A tyrosine on one of the target's helices sits among the hydrophobic side chains of this site, with lysines and an arginine nearby. The target is an HdeA/HdeB family protein from Hyphomicrobiales, and the binder is a nanobody. Every structure and effect on binding here comes from computational prediction, not measurement.

Target: MRKLFWLVGISLVASTSVQAQVELKTYANADGYIDVQKLTCKQLVNTYQEDADFLGVWYSGWYNGLAKKHAINVPRVKENIHQVIVYCKANNDKTIIQAIDAILKSEKKK

Starting nanobody: QLQLVETGGGLVKPGGSLRLSCVVSGFTDSAYIDAWVRQAPGKELEWVSSISDGDGDTYYEDSVKGRFTISTDNAKNTLYLQMSSLKPEDTAVYYCARIDLPHAFSGKGLAHWGQGTQVTVSS

In silico complex, binder last:
């Protein structure tokens, strides 16, 4: 049995990199807390989709709770979360709160 | 800089109607929630109604549902509370308030308040 060791070191990892997504817990401190007032658009677009949706629902609940709302319009909330994510892709330097503000202002009747 | 001024209060008999107005002067550069809050003598503040700037969704305290209607006229920068079927229990000072998004997420409560208008429902 003969083994030829031709080591062509072509571990050229072509960076076929799809931008690697980051788990939400990566943004947390050692005790697992995230300061949601400081989270950025860059962080939102770099986390997994389910984590981005989780954050969107958190902010929606916070805002609507201050308005004493007992119900949500499900299609509208989902669309607003989507629009925030799209806004954040173009505005990485903004906070998530700033992105939400922009989307809610644009939601006003045309 | 932002000012809210309530008008339309007064004395009215039980079963009567009033329309409160809140004229907002100045500019709010953020998304906001507008609210009517009332305080009866010796009582806590009570959240009466709110309307969200973005989606236009409304909230009503159970005791006013079907009797009160919140609305806005964005062209006039004015918030309204149409009150009907008024009861002695509706007697209070009525305040309009605007909660902008930065204050909402800072936990500082209502950001901007009017001076209030007295509503008295009495025989």
């Amino acid at each position: 049995m003969r083994k030829l060791f031709w080591l062509v070191g072509i571990s050229l990892v072509a960076s076929t990199s799809v931008q690697a997504q980051v788990e939400l817990k990566t943004y947390a401190n050692a005790d697992g807390y995230i300061d949601v007032q400081k989270l950025t658009c860059k962080q939102l677009v770099n986390t997994y989709q389910e984590d981005a949706d989780f954050l969107g629902v958190w902010y929606s609940g916070w805002y609507n709770g201050l308005a004493k709302k007992h119900a949500i319009n499900v299609p509208r909330v989902k669309e607003n979360i989507h629009q925030v994510i799209v806004y954040c892709k173009a505005n990485n330097d903004k906070t998530i709160i700033q992105a939400i503000d922009a989307i809610l202002k644009s939601e006003k009747k045309k | 800089q932002l000012q809210l001024v309530e008008t339309g209060g007064g004395l009215v008999k039980p079963g009567g109607s009033l329309r409160l107005s809140c004229v907002v002067s100045g500019f709010t550069d953020s998304a906001y929630i507008d609210a009517w809050v009332r305080q009866a003598p010796g009582k806590e503040l009570e959240w009466v109604s709110s309307i969200s700037d973005g989606d236009g969704d409304t909230y009503y305290e159970d005791s006013v549902k079907g009797r009160f209607t919140i609305s806005t006229d964005n062209a006039k920068n004015t918030l309204y509370l149409q009150m009907s079927s008024l009861k002695p229990e509706d007697t209070a000072v009525y305040y309009c308030a605007r909660i902008d998004l930065p204050h909402a997420f800072s936990g500082k409560g209502l950001a901007h308040w009017g001076q209030g208008t007295q509503v008295t429902v009495s025989s």

Numbering is sequential along each chain, with no antibody scheme. Each variant changes the incumbent, the best nanobody so far, and is compared with it.

## Variant 1: L101R

L101 in CDR3 rests against target Y63, I97, I100 and D101. Arginine here is predicted to be deleterious. No reliable binding pose emerges, probably because this mostly hydrophobic patch is a poor place to bury a charge.

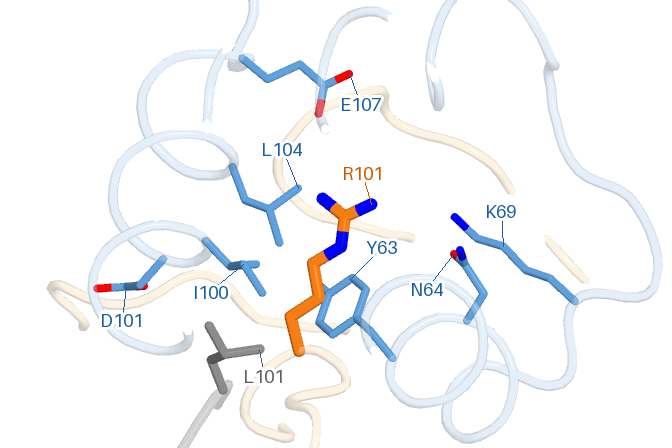
L101R overlaid on the earlier pose, with the old side chain gray, the new one orange and target residues, including Y63, I100 and D101, blue. Each close-up shows one of several predicted models, with close polar atoms joined by dashes; only those that persist from model to model count as bonds in the text.

## Variant 2: G54S

G54 in CDR2 only grazes target L104, E107 and K108. With serine the modelled interface improves, and this becomes the incumbent. S54 hydrogen-bonds to target Y63, contacts L104 and pairs its backbone with that of K108. A small polar side chain may both fill space and steady the loop.

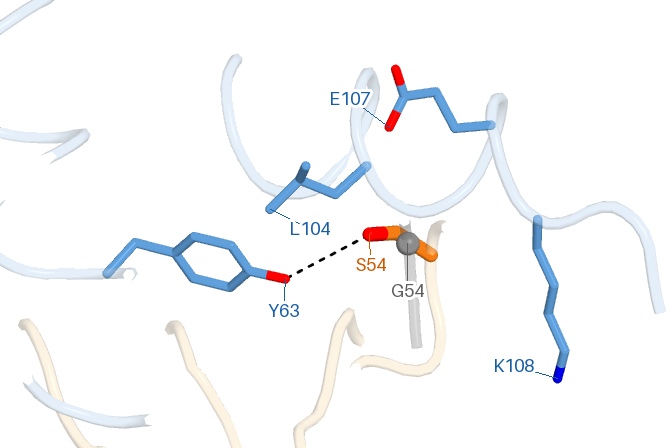
G54S beside target Y63, L104, E107 and K108.

## Variant 3: D57N

D57 in CDR2 forms salt bridges with target K69 and R76. Asparagine, similar in shape but uncharged, brings a large predicted loss. The nanobody can no longer be placed with confidence. Lost charge is a possible contributor, though one substitution cannot establish that.

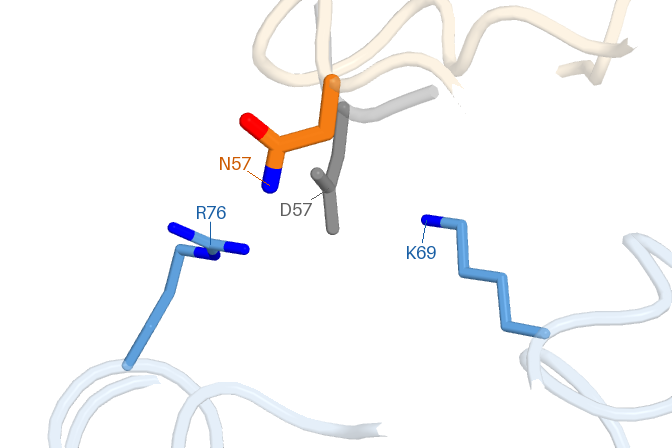
D57N overlaid on the earlier pose, near target K69 and R76.

## Variant 4: Y59N

The binder's Y59, in CDR2, lies against target loop residues K68 and K69. Asparagine is predicted to be neutral, so the incumbent stays. N59 keeps the K69 contact and hydrogen-bonds to the K68 backbone, which may offset losing the ring.

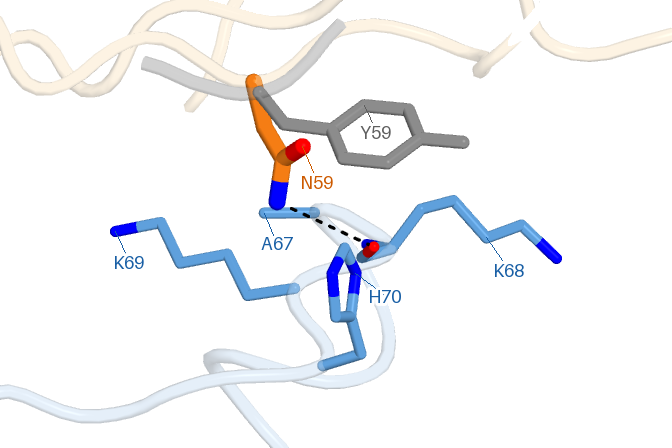
Y59N alongside target A67, K68, K69 and H70.

## Variant 5: D57P

Proline replaces binder D57, the partner of target K69 and R76. Predicted affinity is far lower, with no dependable pose. Proline removes a backbone NH and restricts backbone angles, so it may distort CDR2.

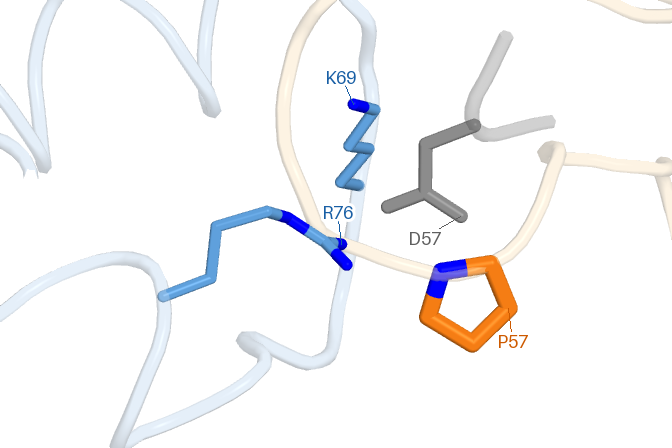
D57P superposed on the earlier pose, with target K69 and R76.

## Variant 6: S50W

S50 in CDR2 hydrogen-bonds to the backbone of target A67. Tryptophan underperforms badly in silico. No convincing complex forms, plausibly because an indole cannot fit where serine approaches the target backbone so closely.

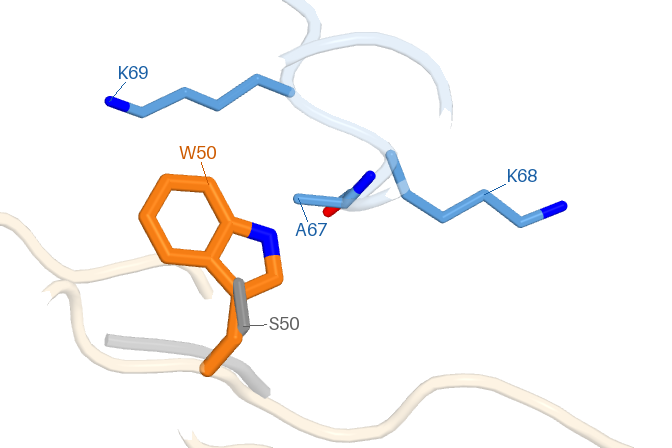
S50W with target A67, K68 and K69.

## Variant 7: D55G

D55 in CDR2 makes a salt bridge with target R76, while sitting near the like charge of E107. Glycine is predicted to be strongly deleterious. The pose becomes uncertain, suggesting that losing the bridge, or loosening the loop, outweighs any relief from repulsion.

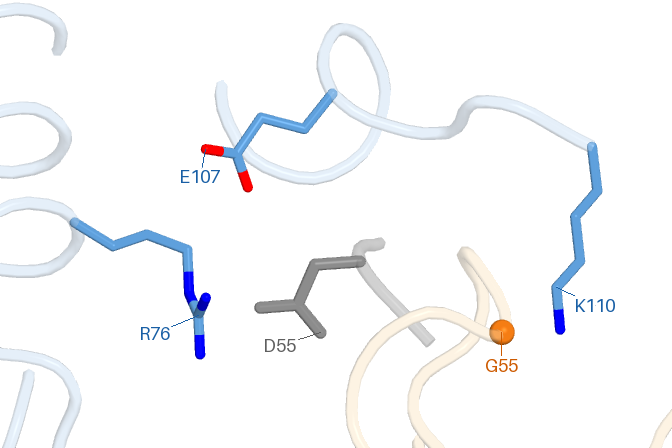
D55G overlaid on the earlier pose, near target R76, E107 and K110.

## Variant 8: D57G

This substitution removes the binder side chain that bridges target K69 and R76. Predicted affinity is about unchanged, and the incumbent keeps D57. G57 hardly reaches K69, so these salt bridges appear dispensable, and charge alone cannot explain asparagine and proline. Local backbone preferences might, but the contacts do not settle it.

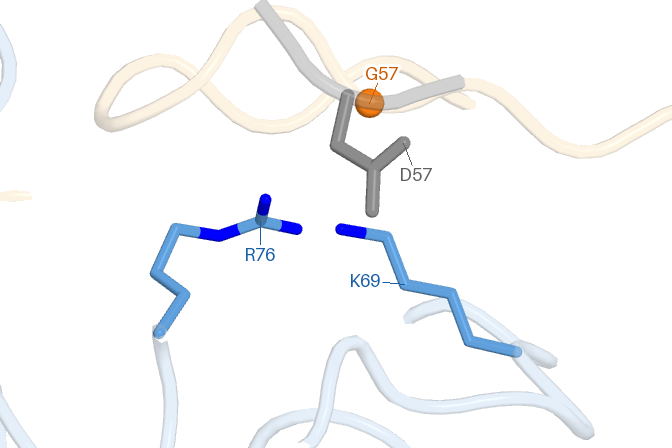
D57G beside target K69 and R76.

## Variant 9: D29E

In the incumbent, D29 of CDR1 makes only marginal contact with target D101 and K105. Lengthening it to glutamate is neutral in silico and is not kept. E29 gains a backbone hydrogen bond to K105, apparently worth little here.

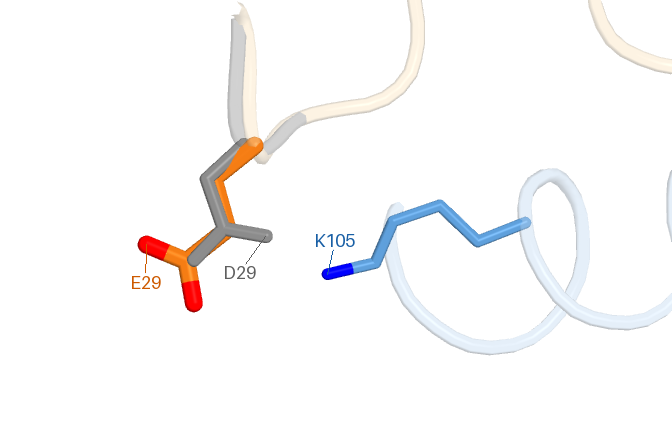
D29E next to target K105.

## Variant 10: I51V

I51 in CDR2 has no consistent contact with the target. Valine brings neither a predicted gain nor a loss, so isoleucine stays. V51 also makes no lasting contact, which probably explains the indifference.

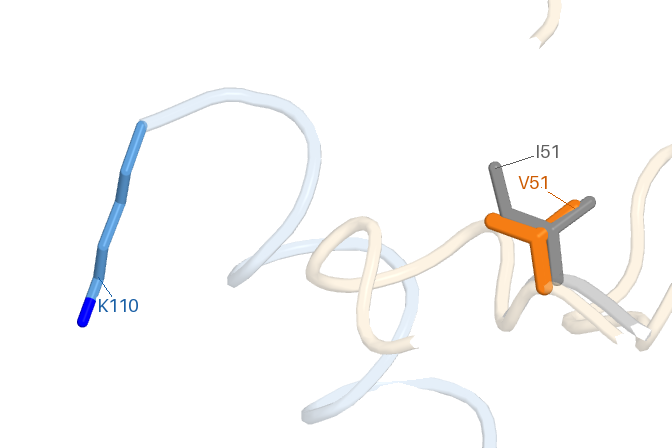
I51V with target K110.

## Variant 11: L101F

In the incumbent's model, binder L101 packs only against target Y63. Phenylalanine is predicted to be beneficial and is carried forward. F101 spans target Y63, I97, I100, D101 and L104, while binder Y32 and I33 gain backbone hydrogen bonds to Y63. The ring likely fills the patch better than leucine, without arginine's charge.

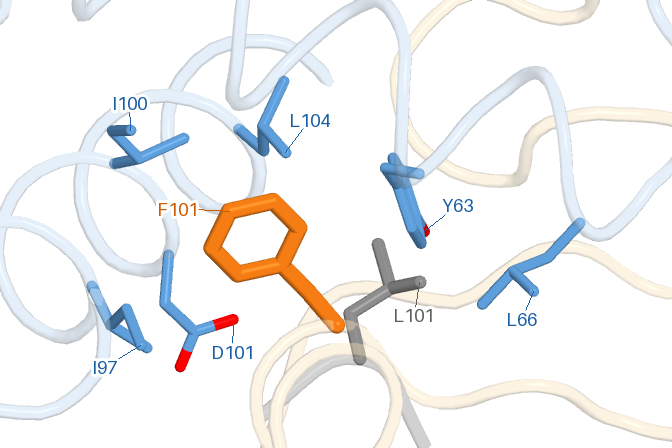
L101F among target Y63, I97, I100, D101 and L104.

## Variant 12: S54A

Binder S54 now touches target L104 and shares a backbone hydrogen bond with K108. With alanine the modelled interface deteriorates sharply. A54 retains L104 but loses the K108 bond, and the CDR1 backbone bonds to target Y63 disappear. The hydroxyl may support the loop's conformation, since it has no steady hydrogen bond to the target in this incumbent.

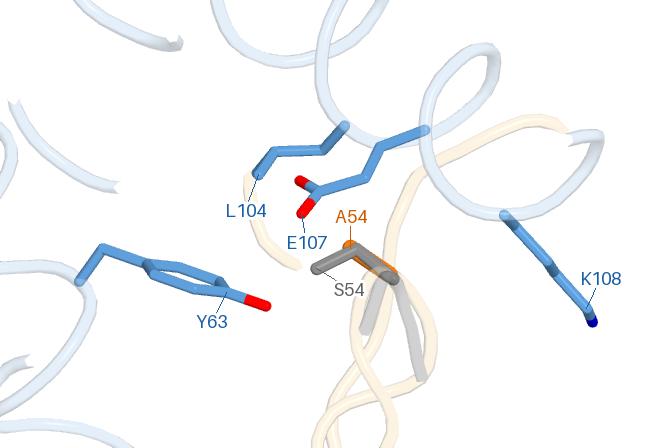
S54A near target Y63, L104, E107 and K108.

## Variant 13: P102E

P102 in CDR3 leans on target D101. Glutamate gives a predicted loss. Its carboxylate lands near that of D101, so repulsion is a likely cause, perhaps along with losing proline's rigidity.

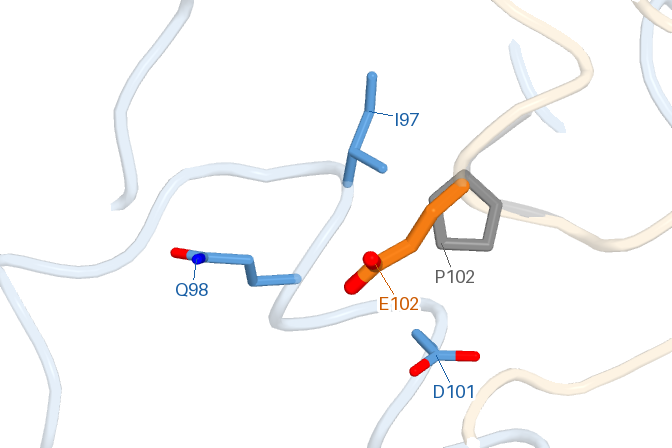
P102E beside target I97, Q98 and D101.

## Variant 14: D34M

D34 in CDR1 makes no persistent target contact. The methionine variant outperforms the incumbent in silico and replaces it. M34 has no steady contact either, but binder W47 gains a hydrogen bond to the target's A67 backbone, and binder S50 and D57 add contacts with target K69. The effect looks indirect, possibly through better packing within the nanobody.

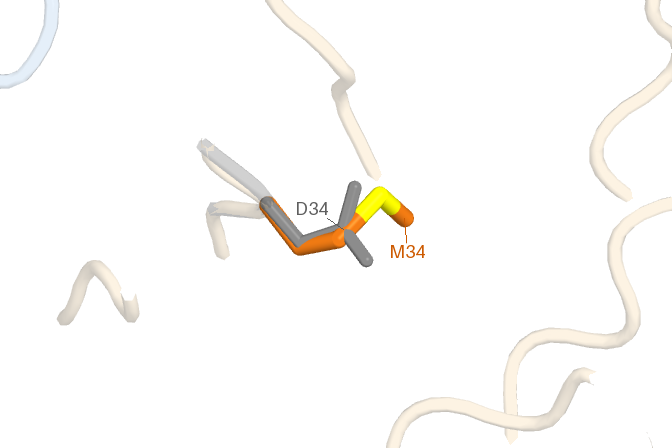
D34M, with no target residue close enough to draw.

## Variant 15: S54G

Binder S54, still against target L104 and bonded to the K108 backbone, reverts to glycine. The predicted loss is large. G54 merely brushes the target, and the new K69 contacts of binder S50 and D57 vanish. Together with the alanine result, this suggests that serine helps organize CDR2.

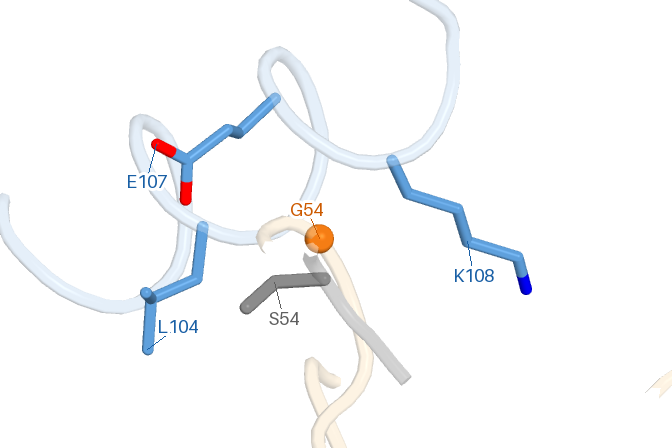
S54G with target L104, E107 and K108.

## Variant 16: Y59S

Binder Y59 now covers target K68, K69 and H70. With serine, predicted affinity is much lower. S59 bonds to the K68 backbone, but the ring's packing goes, as do hydrogen bonds from binder Y32, I33 and W47. Serine may be too short to keep the K69 contact that asparagine preserves, although those variants have different backgrounds.

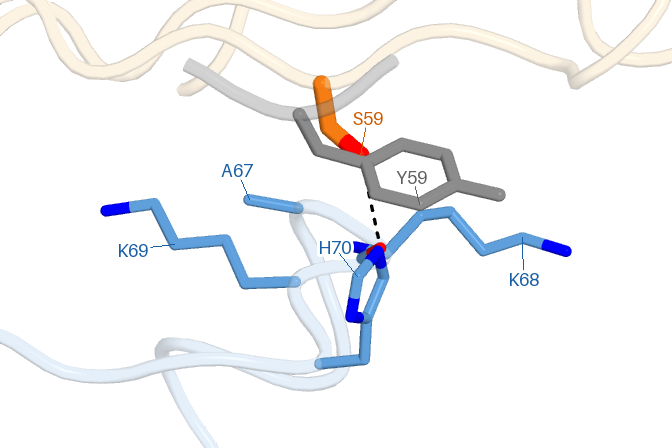
Y59S alongside target A67, K68, K69 and H70.

## Variant 17: S30T

S30 in CDR1 sits at the fringe of target D101 and K105. Threonine is predicted to be neutral and is not adopted. It stays just as peripheral, so its extra methyl probably has little to pack against.

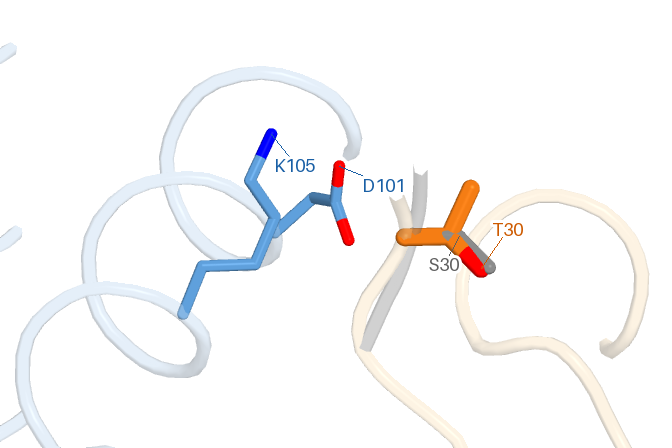
S30T near target D101 and K105.

## Variant 18: S50K

Binder S50 bonds to the target's A67 backbone and now also touches K69. Lysine underperforms severely in silico, leaving no trustworthy pose. As with tryptophan, crowding is plausible, here compounded by a positive charge beside target K68 and K69.

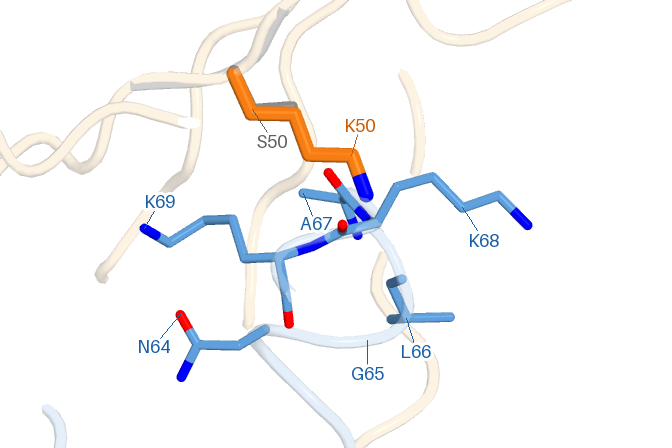
S50K superposed on the earlier pose, with target residues N64 through K69.

## Variant 19: A104S

A104 in CDR3 hydrogen-bonds through its backbone to target W62. Serine is predicted to be deleterious. S104 bonds to W62 and touches target L66, but binder Y32, I33 and W47 lose their hydrogen bonds. Accommodating the hydroxyl may shift the binder at the expense of those contacts.

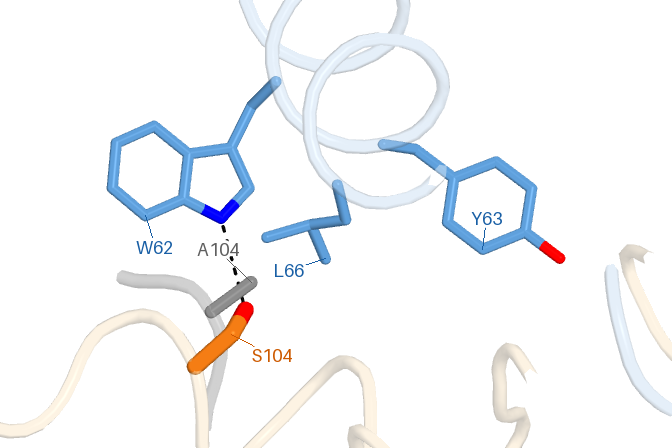
A104S beside target W62, Y63 and L66.

## The resulting design

The best design overall carries G54S, L101F and D34M. Its modelled interface is confident, and it far outperforms the start in silico.

Final nanobody: QLQLVETGGGLVKPGGSLRLSCVVSGFTDSAYIMAWVRQAPGKELEWVSSISDSDGDTYYEDSVKGRFTISTDNAKNTLYLQMSSLKPEDTAVYYCARIDFPHAFSGKGLAHWGQGTQVTVSS

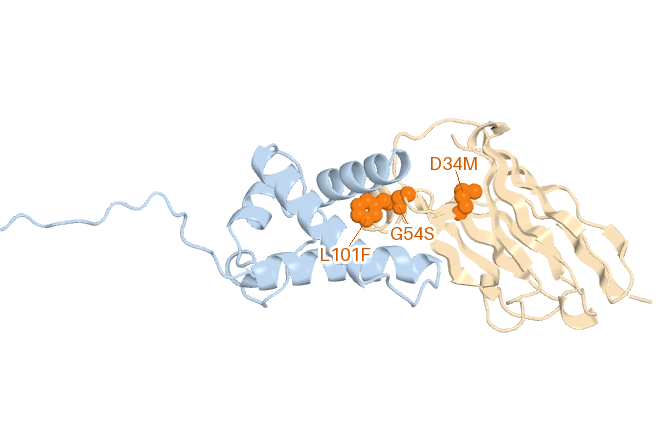
The final complex, with the target pale blue, the binder pale orange and side chains that differ from the start as orange spheres.

## What this target wants

The predictions favor aromatic packing around target Y63. Binder F101 covers the patch running to target I97, I100 and L104, while binder F105 lies against target W58, Y59 and W62, and the CDR1 backbone bonds to Y63. In CDR2 they favor small hydroxyl side chains at S50 and S54, an acid at D55 facing target R76, and tyrosine at 59 across the target's K68 to H70 loop, with asparagine tolerated in an earlier background. Methionine is preferred over aspartate at binder position 34, apparently indirectly, and position 57 accepts aspartate or glycine.

Conservative substitutions at binder positions 29, 30 and 51 make little predicted difference. The predictions disfavor bulk at 50, glycine or alanine at 54, glycine at 55, asparagine or proline at 57, serine at 59 or 104, arginine at 101, and an acid at 102 opposite target D101.